# Designing a nanobody against a Porphyromonadaceae transcriptional repressor

The target is a transcriptional repressor from a Porphyromonadaceae bacterium.

Target sequence: MEDPVIIQKLEHREIKPTAMWILVLKTLLKQTYAISVNDLENILDRADRITLFRTLKTFEQHGLVHRIDDGTGVMKYALTREAYHSAPERFHIHFFCTQCEKTYCILNSAIPDFKLPVNFRMDDVSVVMKGICDNCNHQSRQKINASDKSAP

Starting nanobody (VHH), numbered sequentially along the chain: QVQLQESGGGLVQAGGSLRLSCAASGGTSSIKAMAWFRQAPGKAREFAAGIITTNSMTDYEDSVKGRFTISRDNAKNTMYLQMNSLKPEDTAVYYCAAKDEPVNIFYIDADLEWYWGKGTQVTVSS

A model of the two together, with the target as the first chain:
Amino acid sequence: MEDPVIIQKLEHREIKPTAMWILVLKTLLKQTYAISVNDLENILDRADRITLFRTLKTFEQHGLVHRIDDGTGVMKYALTREAYHSAPERFHIHFFCTQCEKTYCILNSAIPDFKLPVNFRMDDVSVVMKGICDNCNHQSRQKINASDKSAP
Amino acid sequence: QVQLQESGGGLVQAGGSLRLSCAASGGTSSIKAMAWFRQAPGKAREFAAGIITTNSMTDYEDSVKGRFTISRDNAKNTMYLQMNSLKPEDTAVYYCAAKDEPVNIFYIDADLEWYWGKGTQVTVSS
Repeated sequence: MEDPVIIQKLEHREIKPTAMWILVLKTLLKQTYAISVNDLENILDRADRITLFRTLKTFEQHGLVHRIDDGTGVMKYALTREAYHSAPERFHIHFFCTQCEKTYCILNSAIPDFKLPVNFRMDDVSVVMKGICDNCNHQSRQKINASDKSAP
Repeated sequence: QVQLQESGGGLVQAGGSLRLSCAASGGTSSIKAMAWFRQAPGKAREFAAGIITTNSMTDYEDSVKGRFTISRDNAKNTMYLQMNSLKPEDTAVYYCAAKDEPVNIFYIDADLEWYWGKGTQVTVSS
């Protein structure tokens, strides 16, 4: 039922829909955090890893996804917001949870103005914060409360 | 099944504020995303604001960003849209929508399979 929408999104980015590209975009549309090629391979258990990497590369080249270096040594990918206008206006902050190792796109946060040396031109900026996500923070609060209870 | 009831629409002067509510019932634990869409006269139903219920991530259409705030009260299964600094171009029928499958916050789209409310009219006079 959602395949026509997926095909339309590929065509809007000038990507001719193939069965593999439809499948990959459909999978990405269900993710609420950034994923690696390995994660995608695990979800699509019969998809070839090289084919998945080439698909993500094509999606990146056409602006459908963006690549995230979250400091783990493993590149992750997330869908690019459709309302992007230009590279200097990419105001996404990424958050790496050190407990569950998921990387989230943090929306609606202002990125500070960066001052550059004379004649430096900014083409892109990437901000990665590290810490504990909402889900893991709730688990940490539950563990702290349990520790307090264990002090008879 | 999931049922949605909007309220809070009405007539307001430009620069004013309204708060829309969307009460959800029936199978609400399965809801993974909620959104407000709006349909101006003669136009398609378009995304205004969305929220992912599992991690509270939100996104907004560019023309409403900074003026509208989406929120959710988990205890009441109710989503809100606080609309400030209203303009005549915000005049539309506002629809609450819910989805029982995960969706990426950047790709909330009216053509996906949503449960829909009946809509509430917002009219902003100049």

Every structure and every binding effect described here is inferred by computation; none has been measured.

## CDR2 and CDR3 against the target's strands and loops

Problem: The starting design is the first running best. What happens when the phenylalanine at CDR3 position 106 gains a hydroxyl group, as p.Phe106Tyr?

Solution: The substitution is predicted to be harmless, with no real change in binding, and the running best stays as it was. The binder's Phe106 packs on the target's Leu79, Thr80, Arg81, Cys105 and Leu107. Tyr106 keeps all of these except Thr80. The two side chains are both aromatic and close in size, which probably explains the similar result.

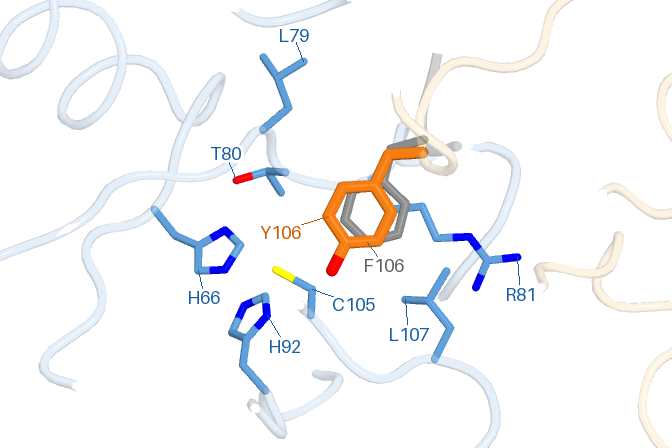
Close-up of p.Phe106Tyr, with the old side chain in gray, the new one in orange and target residues including Leu79, Arg81, Cys105 and Leu107 in blue. Each close-up shows one of several predicted models, with close polar atoms joined by dashes; some don't hold up in repeat predictions, and the text doesn't count them.

Problem: Position 57, in CDR2, holds a flexible methionine. How does the branched side chain of p.Met57Ile compare?

Solution: Predicted affinity is essentially unchanged, so this variant is not carried forward. Met57 packs on the target's Cys105, whereas Ile57 packs on the target's Tyr104. Elsewhere, the binder's Ser56 gains packing on Asp134, while Ile105 loses Leu107 and Phe106 loses Thr80. One hydrophobic side chain replaces another, and the small gains and losses seem to cancel.

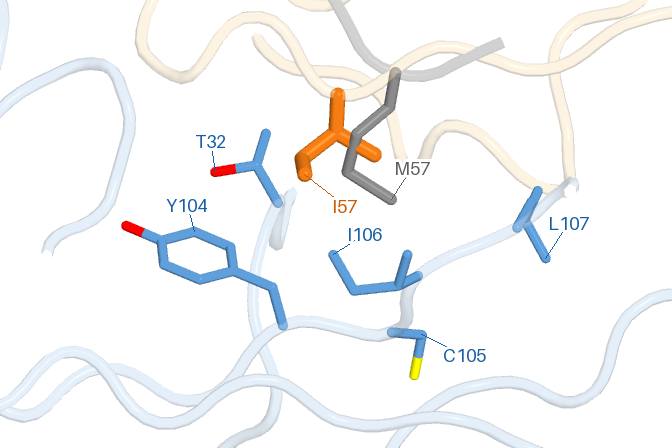
Close-up of p.Met57Ile, with target residues including Tyr104, Cys105 and Ile106.

Problem: Pro102 sits in CDR3. What if it becomes a long, positively charged residue, p.Pro102Arg?

Solution: This variant is predicted to bind far worse, and it is set aside. Pro102 packs on the target's Lys30 in the running best. With Arg102, the model no longer places the binder reliably, so there are no new contacts to compare. A likely reason is repulsion, since arginine and Lys30 are both positively charged.

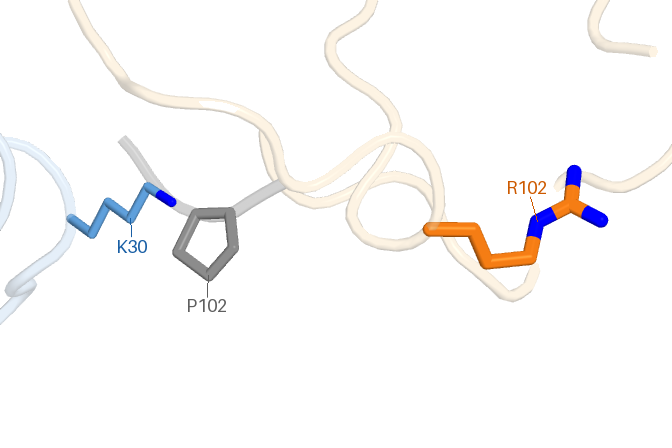
Close-up of p.Pro102Arg, with the variant laid onto the earlier design's pose beside the target's Lys30.

Problem: CDR3 position 107 carries a tyrosine. Can a smaller, nitrogen-containing ring do its job, as in p.Tyr107His?

Solution: The substitution is expected to help, and plainly so; it is carried forward into a new running best. Tyr107 packs on the target's Lys9, Leu29, Leu79 and Glu82, and its side chain hydrogen-bonds to the backbone of Thr80. His107 keeps that hydrogen bond and the packing on Leu29, Leu79 and Glu82, and it swaps packing on Lys9 for a hydrogen bond to it. Nearby, the binder's Glu101 gains a salt bridge with Lys30, and the backbone of Glu113 gains a hydrogen bond to Glu2. Against that, Asp59 and Ile105 lose packing on Leu107, and Phe106 loses Leu79. The added polar contacts plausibly outweigh the lost packing.

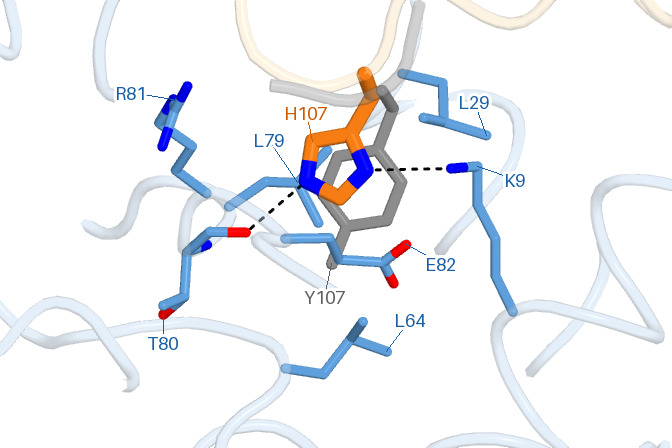
Close-up of p.Tyr107His, with target residues including Lys9, Leu29, Leu79, Thr80 and Glu82.

Problem: Asp111 lies further along CDR3. Does one more carbon in the side chain matter, as in p.Asp111Glu?

Solution: Apparently not: the variant is predicted to bind about as well as the running best, which is kept. Asp111 only grazes the target's Val5, while the longer Glu111 packs against it. The negative charge is unchanged, and an acidic group probably gains little from an apolar neighbor like valine.

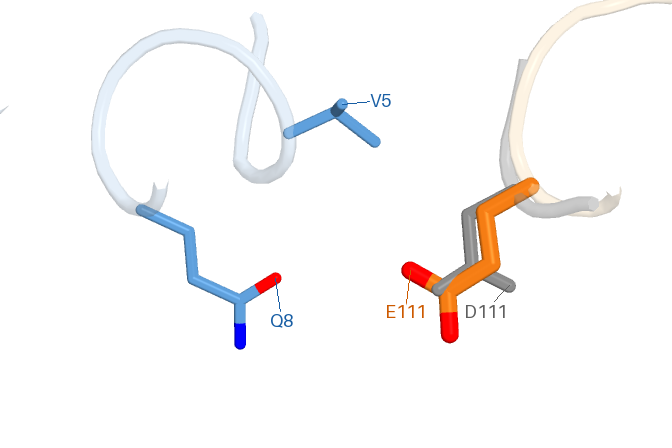
Close-up of p.Asp111Glu, with the target's Val5 and Gln8.

## CDR2 beside the target's Thr32, Tyr104 and Asp134

Problem: Ser56 is a small polar residue in CDR2. Would a larger polar one serve as well, as in p.Ser56Asn?

Solution: The substitution is expected to hurt badly, and the running best does not change. Ser56 hydrogen-bonds to the target's Asp134. No trustworthy arrangement emerges for Asn56, so its contacts cannot be read. Asparagine can also form hydrogen bonds, so its greater size is the likelier difficulty, though this remains a guess.

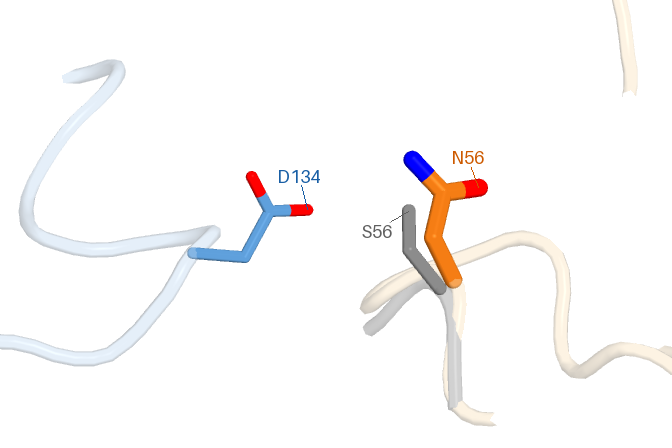
Close-up of p.Ser56Asn, with the variant laid onto the earlier design's pose beside the target's Asp134.

Problem: Next door is Asn55, also in CDR2. What does a large aromatic ring do here, as in p.Asn55Tyr?

Solution: Predicted affinity is much lower, and the variant is dropped. The side chain of Asn55 hydrogen-bonds to the backbone of the target's Thr32 and packs on Tyr104. The model cannot settle on a pose with Tyr55. The simplest inference is that tyrosine is too bulky for a place that suits a compact polar side chain.

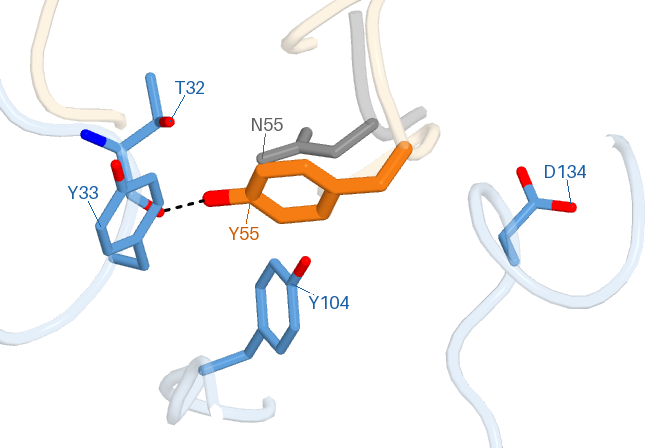
Close-up of p.Asn55Tyr, with target residues Thr32, Tyr33, Tyr104 and Asp134.

## The middle of CDR3: positions 106 and 107

Problem: Position 106 still holds phenylalanine. How does it take a negative charge, as in p.Phe106Glu?

Solution: Poorly: this variant is predicted to bind far more weakly, and Phe106 stays. In the running best, Phe106 packs on the target's Arg81, Cys105 and Leu107. Once glutamate replaces it, the predicted complex is no longer dependable. Arg81 might be thought to welcome a negative charge, but a charged group beside Cys105 and Leu107 probably costs more than it returns.

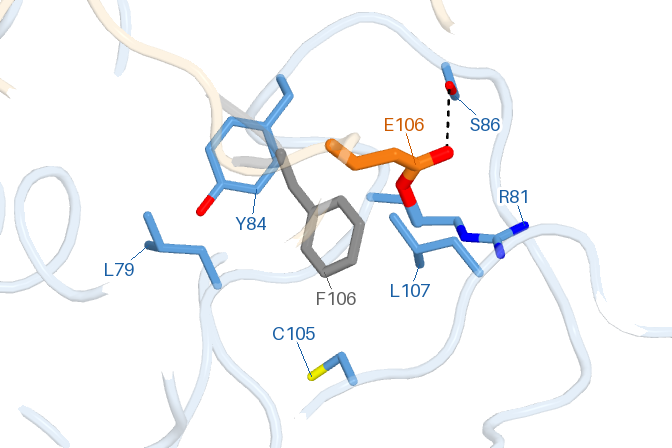
Close-up of p.Phe106Glu, with target residues including Arg81, Cys105 and Leu107.

Problem: Position 107 now carries histidine. What if a short acidic side chain takes its place, as in p.His107Asp?

Solution: The change is predicted to be strongly harmful, and His107 is retained. His107 hydrogen-bonds to the target's Lys9 and to the backbone of Thr80, and packs on Leu29, Leu79 and Glu82. Asp107 yields no pose worth interpreting. Aspartate could in principle pair with Lys9, but it has no ring to pack on the two leucines, and both tyrosine and histidine do.

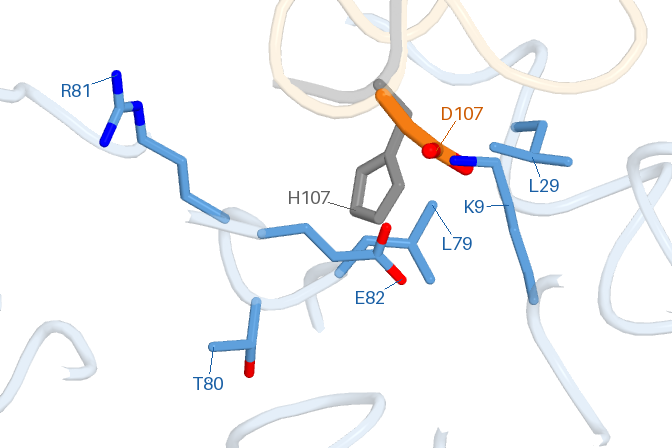
Close-up of p.His107Asp, with the variant laid onto the earlier design's pose and target residues including Lys9, Leu29, Leu79 and Glu82.

## Charged and polar anchors in CDR2 and CDR3

Problem: Two positions change together in p.Asp59Asn/p.Leu112Ile, one in CDR2 and one in CDR3. Can the interface absorb both?

Solution: The pair is predicted to bind much worse, and neither substitution is kept. Asp59 forms a salt bridge with the target's Arg81 and packs on it; Leu112 packs on Glu2 and Val5. The variant's placement on the target is too uncertain to show what replaces these contacts. Asn59 lacks the charge needed for the salt bridge, but this variant alone cannot divide the blame between the two changes.

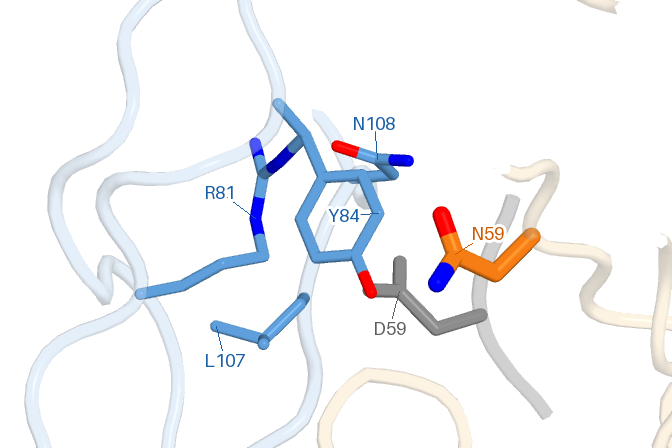
Close-up of p.Asp59Asn, with target residues Arg81, Tyr84, Leu107 and Asn108.

Problem: What if position 59 changes on its own, to a small uncharged residue, as in p.Asp59Thr?

Solution: The substitution is again expected to hurt severely, and Asp59 remains. The running best has the same salt bridge and packing between Asp59 and the target's Arg81. With Thr59, confidence in the complex is lost. Threonine carries no charge and so cannot form the salt bridge, which is the likely reason.

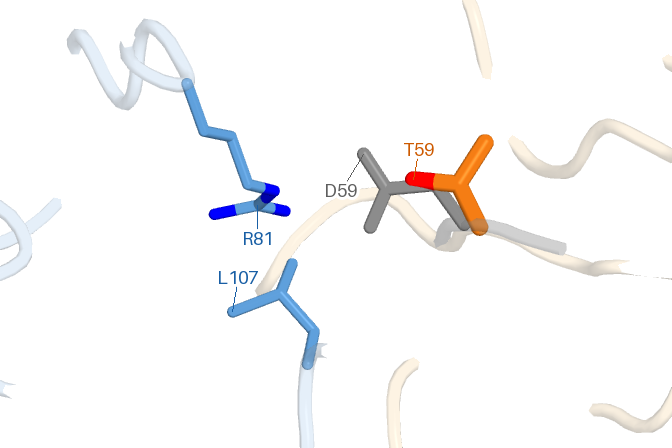
Close-up of p.Asp59Thr, with the variant laid onto the earlier design's pose beside the target's Arg81 and Leu107.

Problem: The next variant is p.Ile52Tyr/p.Glu101Met, with one change in CDR2 and the other in CDR3. How does this pair fare?

Solution: Its predicted affinity is far lower, so the running best stands. Ile52 packs on the target's Thr32, and Glu101 forms a salt bridge with Lys30. No reliable contacts can be assigned to Tyr52 or Met101. Methionine is uncharged and cannot keep the salt bridge, but how much each change contributes is unknown.

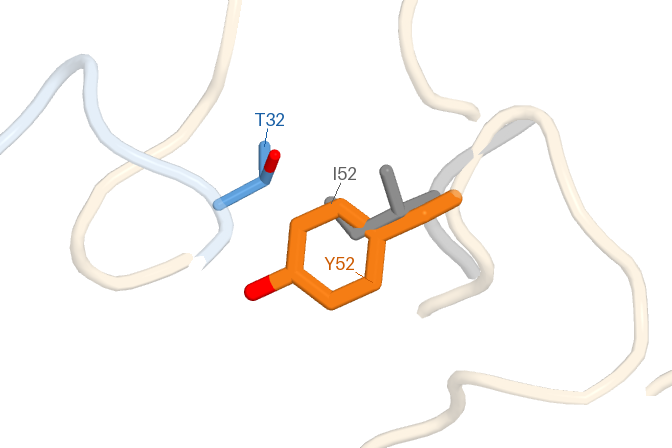
Close-up of p.Ile52Tyr, with the variant laid onto the earlier design's pose beside the target's Thr32.

Problem: Both changes in p.Asn104Ile/p.Glu113Lys fall in CDR3. One removes a polar side chain, and the other reverses a charge. What follows?

Solution: The combination is predicted to be very harmful and goes no further. Asn104 and the target's Leu29 share a backbone-to-backbone hydrogen bond. The Asn104 side chain also hydrogen-bonds to the backbone of Gln31, and the residue packs on Leu29 and Leu79. Glu113 makes a backbone hydrogen bond to Glu2, although the two negative charges lie close together. The variant gives no firm pose. Isoleucine cannot replace the side-chain hydrogen bond of Asn104, yet the two effects remain untangled.

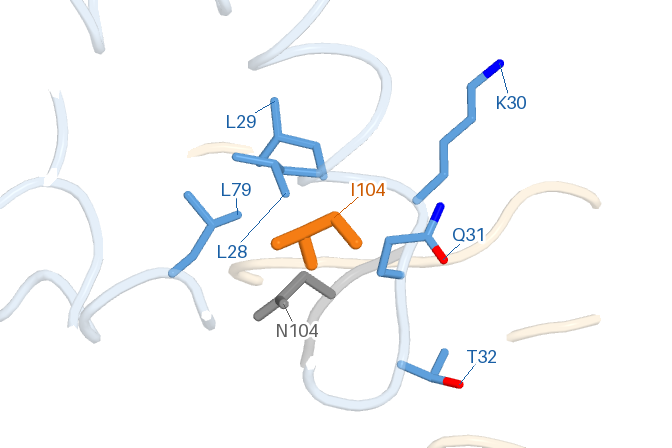
Close-up of p.Asn104Ile, with the variant laid onto the earlier design's pose and target residues including Leu29, Gln31 and Leu79.

## CDR3 from its middle to its far end, with CDR2 position 57

Problem: Asp109 is another acidic residue in CDR3. Does a longer reach change anything, as in p.Asp109Glu?

Solution: Little changes: the substitution is predicted to be harmless, and the running best is kept. Asp109 makes only slight contact with the target's Val5 and Lys9, while Glu109 forms a salt bridge with Lys9. Meanwhile the binder's Lys99 loses a salt bridge with Glu2, and Leu112 loses its packing there. The new charge pair may simply offset the one lost.

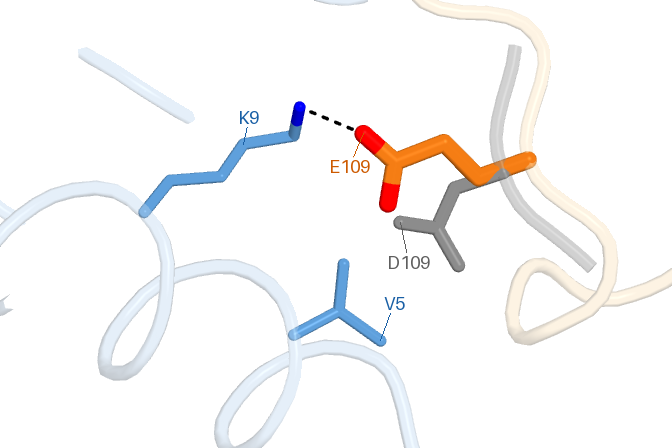
Close-up of p.Asp109Glu, with the target's Val5 and Lys9.

Problem: Position 106 comes up once more, this time losing its side chain altogether in p.Phe106Gly. What does the interface do without the ring?

Solution: The variant is predicted to bind better, and Gly106 becomes part of the new running best. The packing of Phe106 on the target's Arg81, Cys105 and Leu107 gives way to slight contact with Arg81, Glu82 and Leu107. Other binder residues gain, however: Met57 packs on Ile106, and both Asp59 and Ile105 pack on Leu107. Removing the bulky ring may give these neighbors room to settle closer.

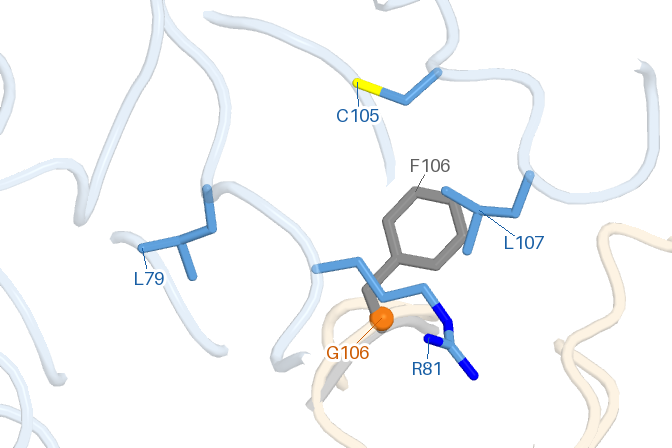
Close-up of p.Phe106Gly, with the target's Leu79, Arg81, Cys105 and Leu107.

Problem: Two hydrophobic exchanges arrive together in p.Met57Leu/p.Val103Ile, one in CDR2 and one in CDR3. Is the pair an improvement?

Solution: Yes, the pair is predicted to bind more tightly, and both substitutions are carried forward. The contacts do not explain why. Met57 packs on the target's Tyr104 and Ile106, while Leu57 keeps only Tyr104. Val103 and Ile103 alike make only light contact with Leu29, Lys30, Gln31 and Thr32. Which change matters, or whether both do, is left open.

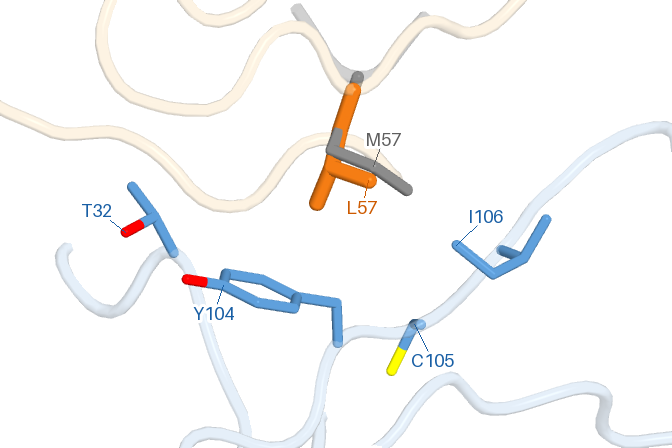
Close-up of p.Met57Leu, with the target's Thr32, Tyr104, Cys105 and Ile106.

Problem: Leu112 lies toward the end of CDR3. What does a long, positively charged side chain do there, as in p.Leu112Arg?

Solution: The substitution is expected to do great harm, and Leu112 is kept. Leu112 packs on the target's Glu2 and Val5. The model finds no convincing pose for the arginine variant. Glu2 could attract a positive charge, but apolar Val5 offers it nothing, so losing a hydrophobic side chain is the more plausible cause.

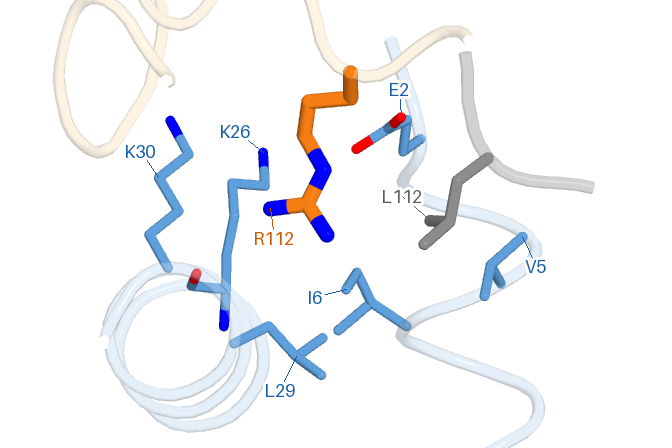
Close-up of p.Leu112Arg, with the variant laid onto the earlier design's pose and target residues including Glu2, Val5 and Lys30.

Problem: Finally, p.Asp109Ser/p.Glu113Asp trims two acidic side chains in CDR3. Does the interface notice?

Solution: Overall binding is predicted to be about the same, and the running best is unchanged. Asp109 barely meets the target's Val5 and Lys9, and Ser109 has no lasting contact. Glu113 hydrogen-bonds through its side chain to the backbone of Met1 and through its own backbone to Glu2, on which it also packs. Asp113 keeps only the unfavorable closeness to Glu2's like charge. Salt bridges from the binder's Lys99 to Glu2 and from Glu101 to Lys30 disappear too, as does Leu112's packing on Glu2. Why so many losses cost so little is not clear from the contacts.

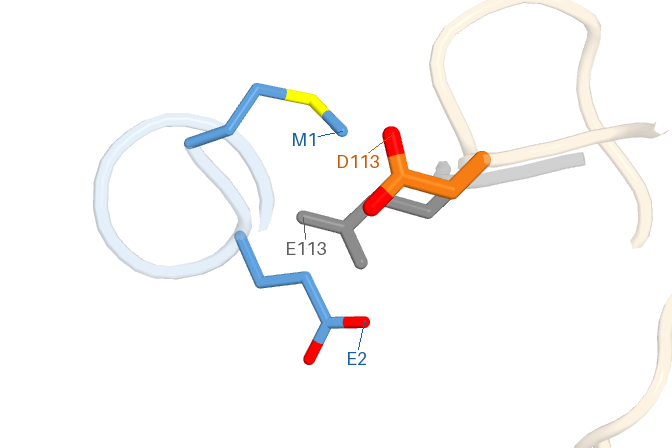
Close-up of p.Glu113Asp, with the target's Met1 and Glu2.

## The final complex

The overall best design carries p.Met57Leu/p.Val103Ile/p.Phe106Gly/p.Tyr107His, and it is predicted to bind far better than the starting nanobody.

Final sequence: QVQLQESGGGLVQAGGSLRLSCAASGGTSSIKAMAWFRQAPGKAREFAAGIITTNSLTDYEDSVKGRFTISRDNAKNTMYLQMNSLKPEDTAVYYCAAKDEPINIGHIDADLEWYWGKGTQVTVSS

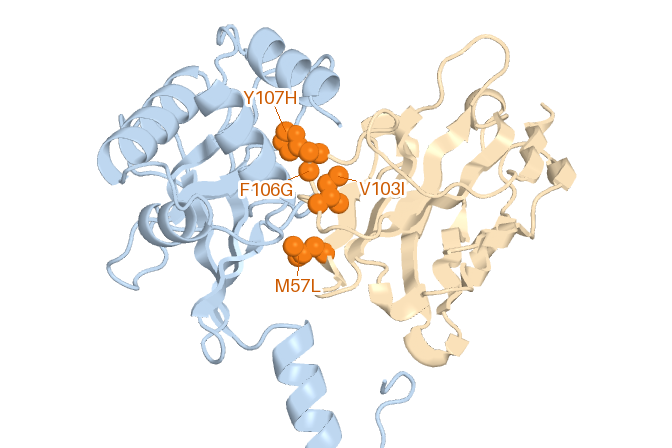
The whole final complex, with the target in pale blue, the binder in pale orange and the side chains that differ from the start shown as orange spheres.

## What this target wants from a binder

The predictions favor a negative charge at binder position 59, facing the target's Arg81: threonine alone is very costly there, and asparagine fails in a pair. At 107 they favor an aromatic ring that can also hydrogen-bond. Histidine does better than tyrosine, and aspartate fares badly.

Position 106 rewards smallness. Glycine is preferred, phenylalanine and tyrosine are equivalent, and glutamate is best avoided. At 55 and 56, the compact Asn55 and Ser56 are worth keeping, since larger replacements are predicted to be very harmful. Pro102 should not give way to a positive charge beside the target's Lys30, nor Leu112 to arginine beside Val5.

Position 57 accepts hydrophobic side chains. Leucine there and isoleucine at 103 are favored only as a pair. Positions 109 and 111 look tolerant, though serine at 109 was tried only alongside aspartate at 113.

Ile52, Glu101, Asn104 and Glu113 make contacts worth preserving, but the damaging changes there came in pairs, so their separate importance is uncertain. The same doubt covers isoleucine at 112.